Substitutions in a nanobody against a SAM domain-containing protein

The target was a SAM domain-containing protein from Boreoeutheria: MPTRPASSPSPDGQDARRPRSRNPSTWTVEDVVWFVKDADPQALGPHVELFRKHEIDGNALLLLKSDMIMKYLGLKLGPALKLCYHIDKLKQAKF

The starting nanobody, numbered sequentially rather than by an antibody scheme, was: QVQLVESGGGLVQPGRSLRLSCAASGYIIVLFLTAWYRQAPGKQRELVASIDSLGSTKYADSVKGRFTISRDNGKNTVYLQMNSLKPEDTAVYYCNVNNRKYWGQGTQVTVSS

Structure prediction before any mutation:
């Protein structure tokens, strides 16, 4: 069976890049990338490079609207609404 | 490949107005602090006006009441309306996004008789 390099692959529990805080206002761009991949790997995962390009950190993530997501992050309406759902859950959470 | 392109500068007489535009591509500027700076010959670059991600604005004392920063999020563009221009406003004006991280090439404003 092939072995994974210890320094490269993400761990099964997604612990390698998991945000250290549950407060999104403290998230770096890489924390946001982790959140997006975790929330919906199939629909959102292919688009994470655009989150890096636009430097979407936690504060920027909380300001995103569906029109921005579609125009700049390359998501069609369905995936954009799914991302907005996950962002809204973050805004409703207590930290 | 963030690009910031300023336009709207020129030569005008004192008391006249100009509107500067900064069109951004490759970056969502409404999510970040955006500002206009200016630099006169032989002087340091100085903050003129800024607008943050929440829409809060700040102005240098020398331009308060005369200049207005605004943005059009649909066009990914920030503006500087400059009224009652004075010779001391003569400078190259620079667009800045993300707290000094990204800069335009500048547009010359010259206020002279």
């Amino acid at each position: 069976m092939p072995t994974r390099p210890a320094s490269s692959p993400s761990p099964d529990g997604q612990d390698a890049r998991r945000p250290r805080s549950r407060n999104p206002s403290t998230w770096t761009v890489e924390d946001v990338v982790w959140f997006v991949k975790d929330a919906d790997p199939q629909a959102l995962g292919p688009h994470v490079e655009l989150f890096r390009k636009h430097e979407i950190d936690g504060n920027a993530l909380l300001l995103l609207k569906s029109d921005m997501i579609m125009k700049y992050l390359g998501l069609k309406l369905g995936p954009a609404l799914k991302l907005c759902y996950h962002i809204d859950k973050l805004k409703q959470a207590k930290f | 490949q963030v690009q910031l392109v300023e336009s709207g500068g020129g030569l005008v007489q004192p008391g006249r107005s100009l509107r500067l535009s900064c069109a951004a591509s490759g970056y969502i500027i409404v999510l970040f602090l955006t500002a206009w700076y200016r630099q006169a010959p032989g002087k340091q670059r100085e903050l003129v006006a800024s607008i943050d991600s929440l829409g809060s604005t700040k102005y240098a004392d020398s331009v308060k009441g005369r200049f207005t920063i605004s943005r059009d999020n649909g066009k990914n563009t920030v503006y500087l309306q400059m009224n009652s221009l004075k010779p001391e406003d003569t400078a190259v004006y620079y667009c800045n996004v993300n707290n000094r991280k990204y800069w335009g090439q500048g547009t010359q404003v010259t206020v002279s008789s």

All structures, and all gains, losses and ties in binding, are computed estimates rather than measurements.

The first variant, S53T in the nanobody's CDR2, had stronger predicted binding than the starting design. Serine had only grazed target L63, whereas threonine packed against it. The added methyl group probably gave the leucine a better nonpolar partner while preserving the hydroxyl. This variant became the current lead.

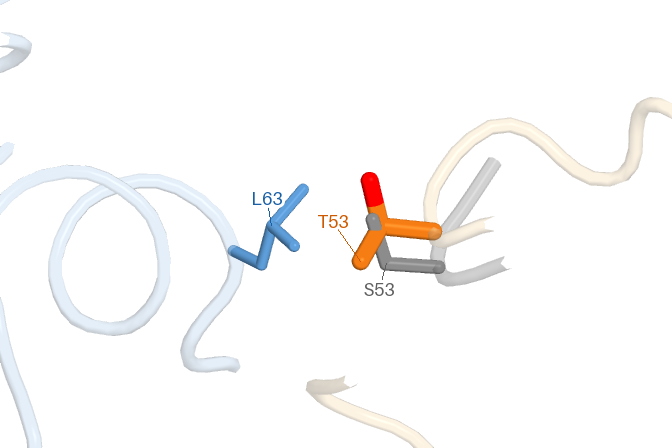
Binder S53T beside target L63, with the old side chain in gray, the new one in orange and target residues in blue. The close-ups each come from a single predicted structure, whose polar contacts are dashed; the text goes by what most predictions agree on, which may be fewer bonds.

Y27K+Y102R, in CDR1 and CDR3, made predicted binding much weaker. Both tyrosines had packed against target E55 and hydrogen-bonded to it, and Y27 had also rested on target H54. Positive side chains might seem natural partners for a glutamate, but flexible lysine and arginine do not reproduce a tyrosine's ring. The variant could not be placed reliably on the target, and the two substitutions' effects could not be separated.

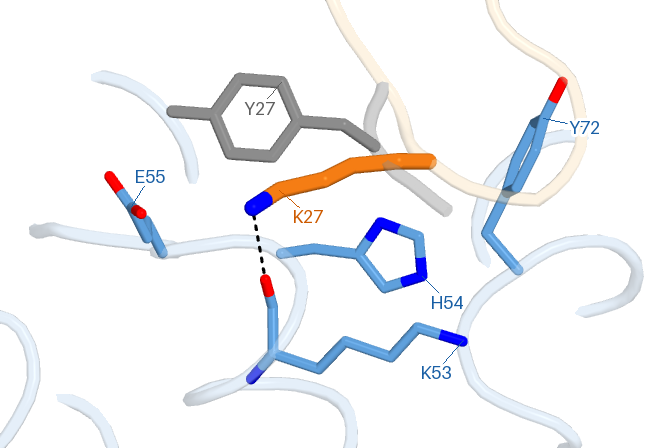
Binder Y27K with target K53, H54, E55 and Y72.

With I28Y in CDR1, predicted binding was far weaker and no dependable pose emerged. In the current lead, I28 made a backbone hydrogen bond to target H54 and packed against H54 and Y72. A tyrosine was probably too long and rigid for the space between those target rings.

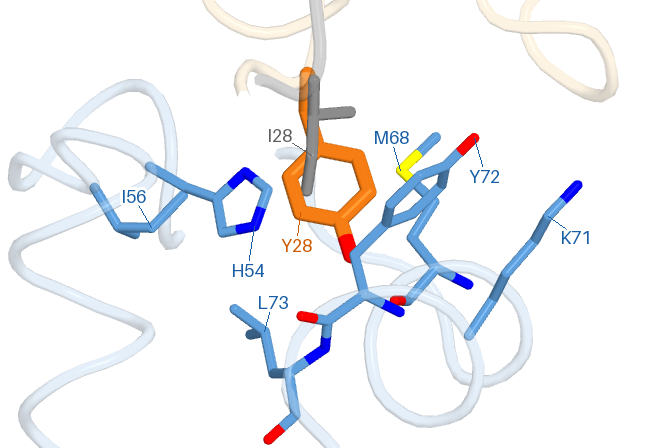
Binder I28Y, overlaid on the earlier design's pose, with target H54, I56, M68, K71, Y72 and L73.

K101N in CDR3 also gave much weaker predicted binding. The lysine had formed a salt bridge with target E55. Asparagine is shorter and uncharged, so it could not supply that pairing, which may explain why the modelled complex became uncertain.

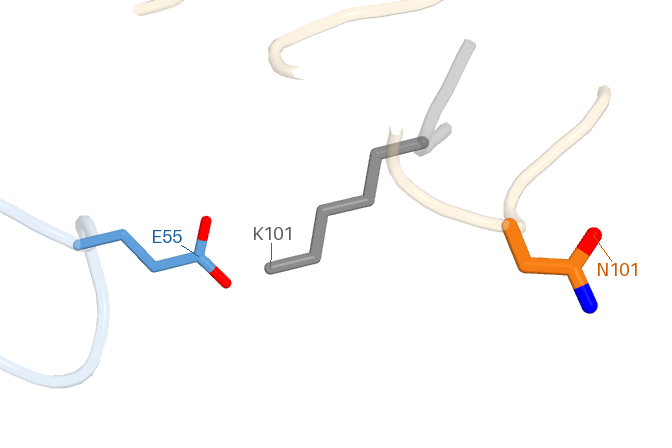
Binder K101N with target E55.

Predicted binding became much stronger with G26D in CDR1. Glycine and aspartate both made only glancing contact with target K53 and H54, so direct contacts did not explain the gain. The new negative charge may have attracted K53 from a distance, or the side chain may have restrained a flexible loop. The current lead now carried G26D and S53T.

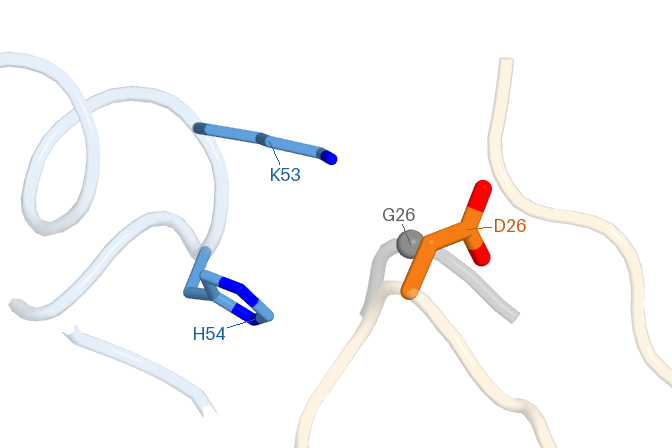
Binder G26D with target K53 and H54.

The pair I28D+T53S, which changed CDR1 and restored the original serine in CDR2, left predicted binding far weaker, with no reliable placement. In the current lead, I28 packed against target H54, M68 and Y72, and binder T53 against target L63. Putting a carboxylate in that largely nonpolar setting was probably costly. However, the variant also gave up the earlier threonine gain, so the loss could not be assigned to I28D alone.

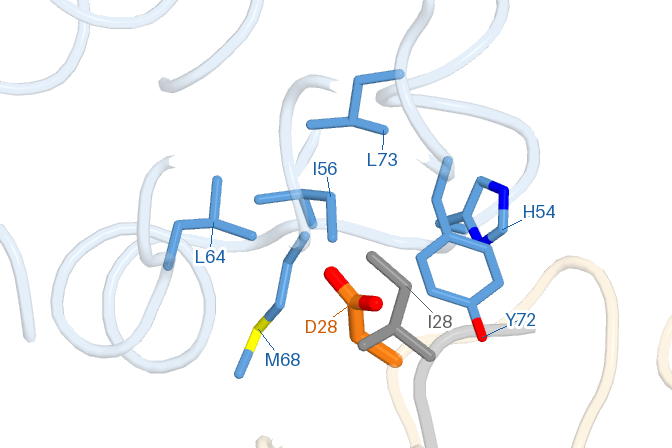
Binder I28D, overlaid on the earlier design's pose, with target H54, I56, L64, M68, Y72 and L73.

L31M+F32Y, at neighboring CDR1 positions, produced much weaker predicted binding. L31 had nestled against a hydrophobic patch formed by target A60, L63, L64 and M68, while F32 lay against target E55 and A60. Methionine is longer and more flexible than leucine, and tyrosine adds a hydroxyl that needs room and a partner. Either could have disturbed the fit, and the pose was too uncertain to tell which.

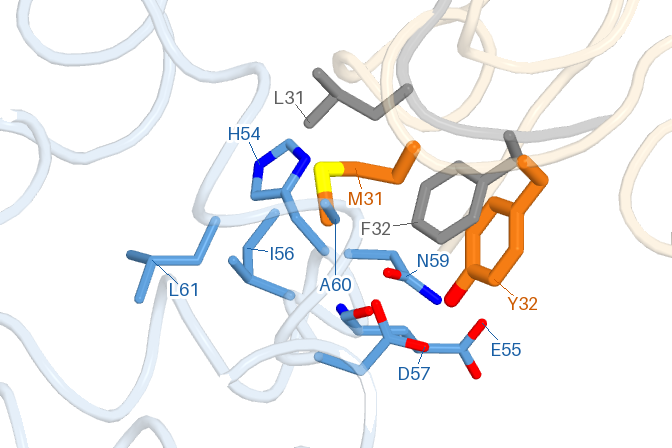
Binder L31M+F32Y, overlaid on the earlier design's pose, with target H54, E55, I56, D57, N59, A60 and L61.

For D26N, predicted binding was weaker than for the current lead. Asparagine hydrogen-bonded to target K53 and packed against it, where aspartate had only brushed it, and binder V30 gained contact with target M68. Elsewhere, the backbone hydrogen bond from I28 to target H54 disappeared, as did the packing of L31 on target M68 and of framework N76 on target Y72. The new local bond apparently did not make up for the missing charge and the altered fit.

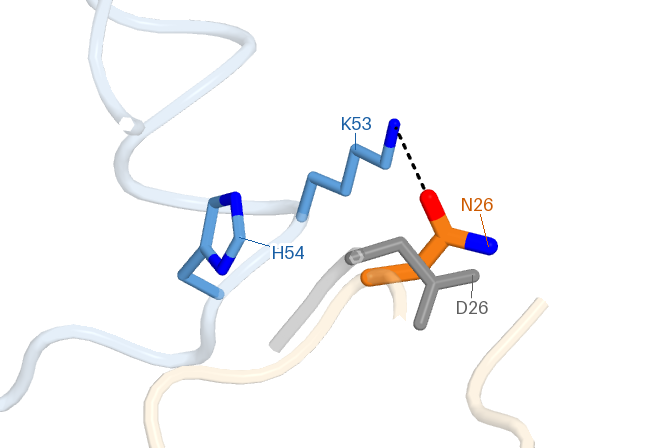
Binder D26N with target K53 and H54.

L31I made predicted binding far weaker. Leucine had reached target A60, L63, L64 and M68, but its isomer yielded no trustworthy pose. Isoleucine is similarly hydrophobic and branches closer to the backbone, which suggested that this patch depended on side-chain shape as well as nonpolar character.

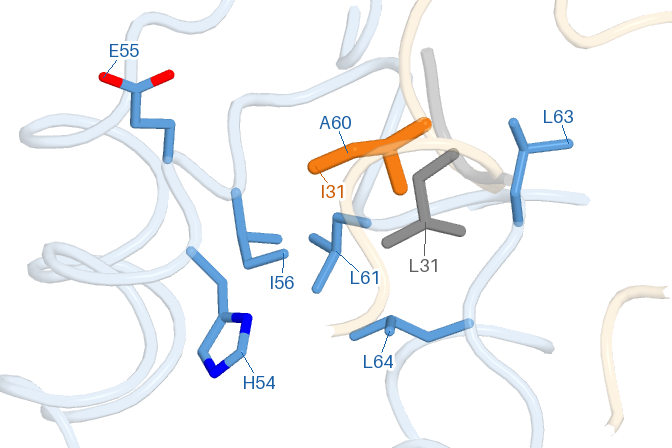
Binder L31I, overlaid on the earlier design's pose, with target H54, E55, I56, A60, L61, L63 and L64.

Weaker predicted binding followed Y27F. Phenylalanine kept the packing against target H54 and E55 but lacked the hydroxyl and lost the hydrogen bond to E55. The ring therefore seemed sufficient to preserve the packing, with the hydroxyl adding a useful polar contact.

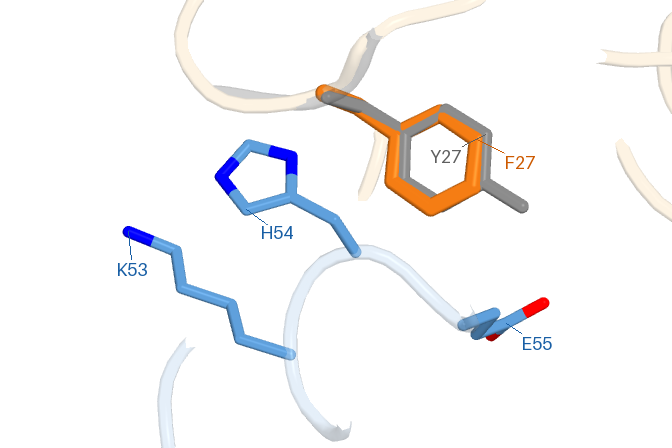
Binder Y27F with target K53, H54 and E55.

F32L gave much weaker predicted binding, and the nanobody no longer settled into a clear pose. Phenylalanine had packed against target E55 and A60. Leucine kept the position hydrophobic, so the loss may have reflected the removal of a flat ring that fitted this surface.

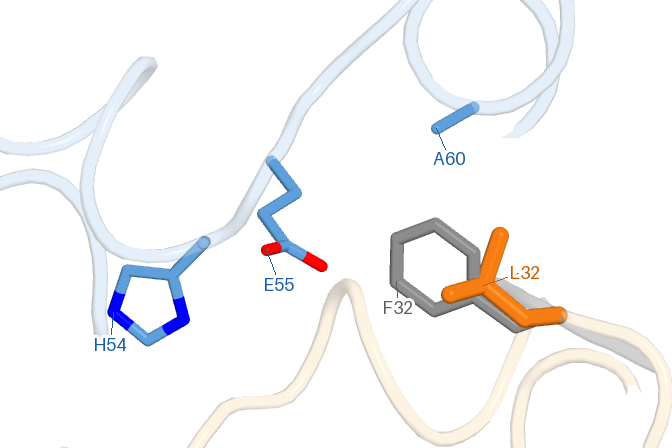
Binder F32L, overlaid on the earlier design's pose, with target H54, E55 and A60.

With Y102A in CDR3, predicted binding was weaker. Alanine made no consistent contact with the target, giving up the tyrosine's packing and hydrogen bond at target E55. Binder K101 also lost its salt bridge to E55, while binder R100 formed one instead. The loop appeared able to offer another positive partner, but that did not fully compensate.

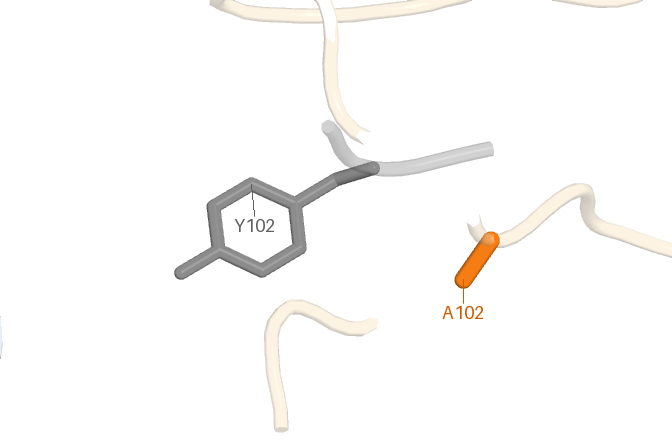
Binder Y102A, with the old binder overlaid on the new pose and no target residue near enough to draw.

Predicted binding was far weaker for K101E, which had no dependable pose. The substitution replaced the lysine's salt bridge partner role at target E55 with a like charge that would be expected to repel it. Together with K101N, this suggested that the position needed a positive charge, since neither a neutral amide nor an acid could stand in.

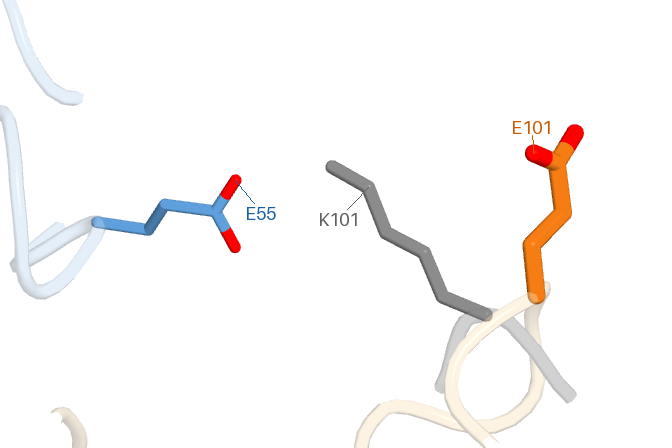
Binder K101E, overlaid on the earlier design's pose, with target E55.

F32H+L33P in CDR1 gave stronger predicted binding. Histidine kept the packing on target E55, lost that on A60 and added a hydrogen bond to the backbone of target H54. Neither leucine nor proline at binder position 33 contacted the target consistently, though proline may have stiffened the loop. Binder T53 also gained packing against target N59. The new hydrogen bond was a plausible contributor, but neither substitution was tested alone. Both joined G26D and S53T in the current lead.

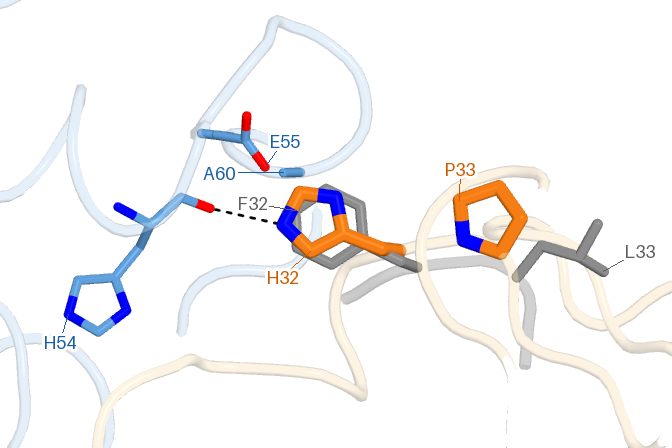
Binder F32H+L33P with target H54, E55 and A60.

I28V resulted in weaker predicted binding. Valine kept the backbone hydrogen bond to target H54 and the packing against H54 and Y72. In the framework, binder N73 gained a backbone hydrogen bond to target Y72, and G74 gained them to target K71 and Y72, while N76 lost its hydrogen bond to Y72. These exchanges did not clearly explain the result, although the smaller valine may have filled the space less well.

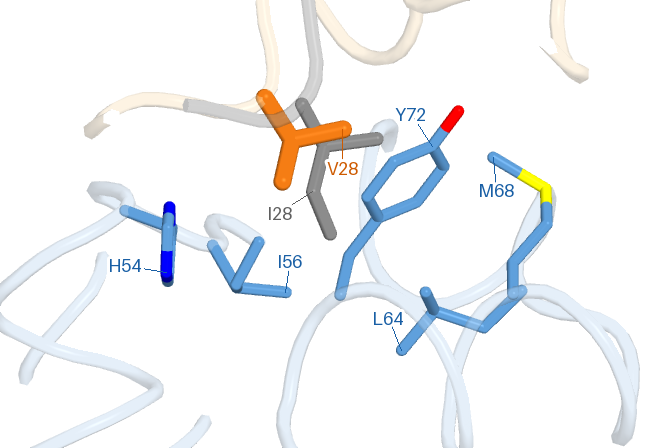
Binder I28V with target H54, I56, L64, M68 and Y72.

N98Q in CDR3 left predicted binding about the same. Glutamine hydrogen-bonded to target E55 as asparagine had, so the position appeared to accept an amide of either length. The current lead kept N98.

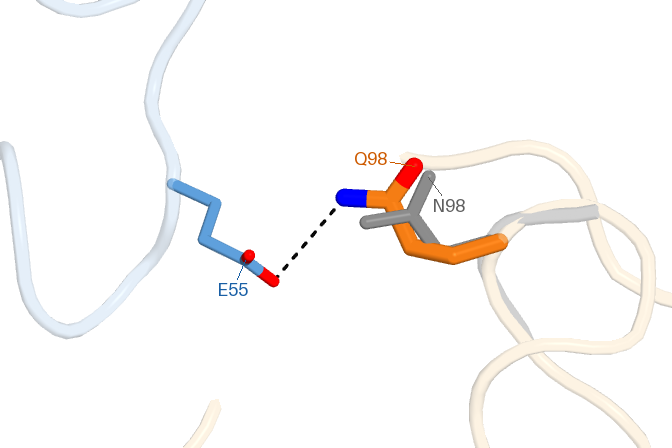
Binder N98Q with target E55.

With D26S, predicted binding became much weaker and the pose was uncertain. The aspartate had made only marginal contact with target K53 and H54, so lost packing could hardly account for this. Glycine, asparagine and serine had each fared worse than aspartate here, which was consistent with a benefit from negative charge near K53, though it did not prove one.

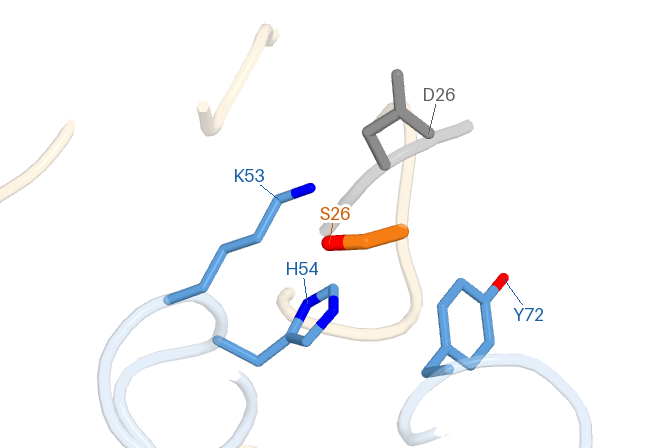
Binder D26S with target K53, H54 and Y72.

Much weaker predicted binding came from H32I, for which no reliable complex was modelled. Histidine had packed against target E55 and hydrogen-bonded to the backbone of target H54, and the isoleucine side chain has neither a ring nor a polar atom. Since leucine had also done poorly in place of phenylalanine, the position seemed to prefer a flat ring to a branched aliphatic group.

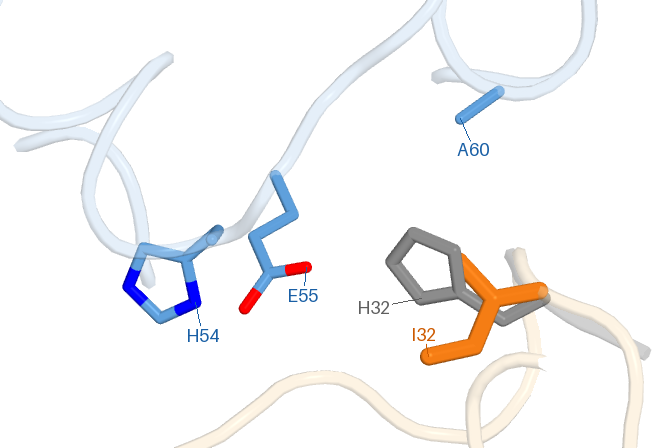
Binder H32I with target H54, E55 and A60.

The best design overall carried G26D+F32H+L33P+S53T. Its predicted binding was much stronger than that of the starting nanobody, and its interface was modelled with confidence.

Its sequence was: QVQLVESGGGLVQPGRSLRLSCAASDYIIVLHPTAWYRQAPGKQRELVASIDTLGSTKYADSVKGRFTISRDNGKNTVYLQMNSLKPEDTAVYYCNVNNRKYWGQGTQVTVSS

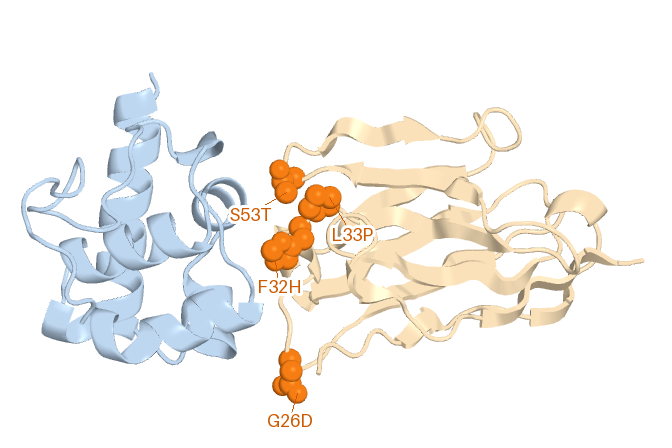
The whole final complex, with the target in pale blue, the binder in pale orange and side chains that differ from the start as orange spheres.

For this target, the predictions favored a binder that surrounded E55, a loop residue, with complementary side chains. On the nanobody, these were a lysine at 101 for the salt bridge, tyrosines at 27 and 102 for packing and hydrogen bonding, and an amide at 98, either asparagine or glutamine. Binder position 32 favored a ring against E55. Histidine, which also bonded to the backbone of target H54, did best when accompanied by proline at 33.

The nonpolar part of the site favored closely fitting aliphatic residues: binder I28 against target H54 and Y72, and binder L31 against target A60, L63, L64 and M68. At the edges, the predictions preferred aspartate at binder 26, near target K53, and threonine at binder 53, which packed on target L63 at first and on N59 in the final model. Framework N73 and N76 contacted target M68 and Y72, respectively, but were never varied.

The predictions argued against removing or reversing the charge at binder 101, neutralizing 26, stripping the hydroxyl from 27 or the ring from 102, and placing leucine or isoleucine at 32. They also disfavored a larger or smaller residue at 28 and different branching at 31, where even conservative substitutions made predicted binding weaker.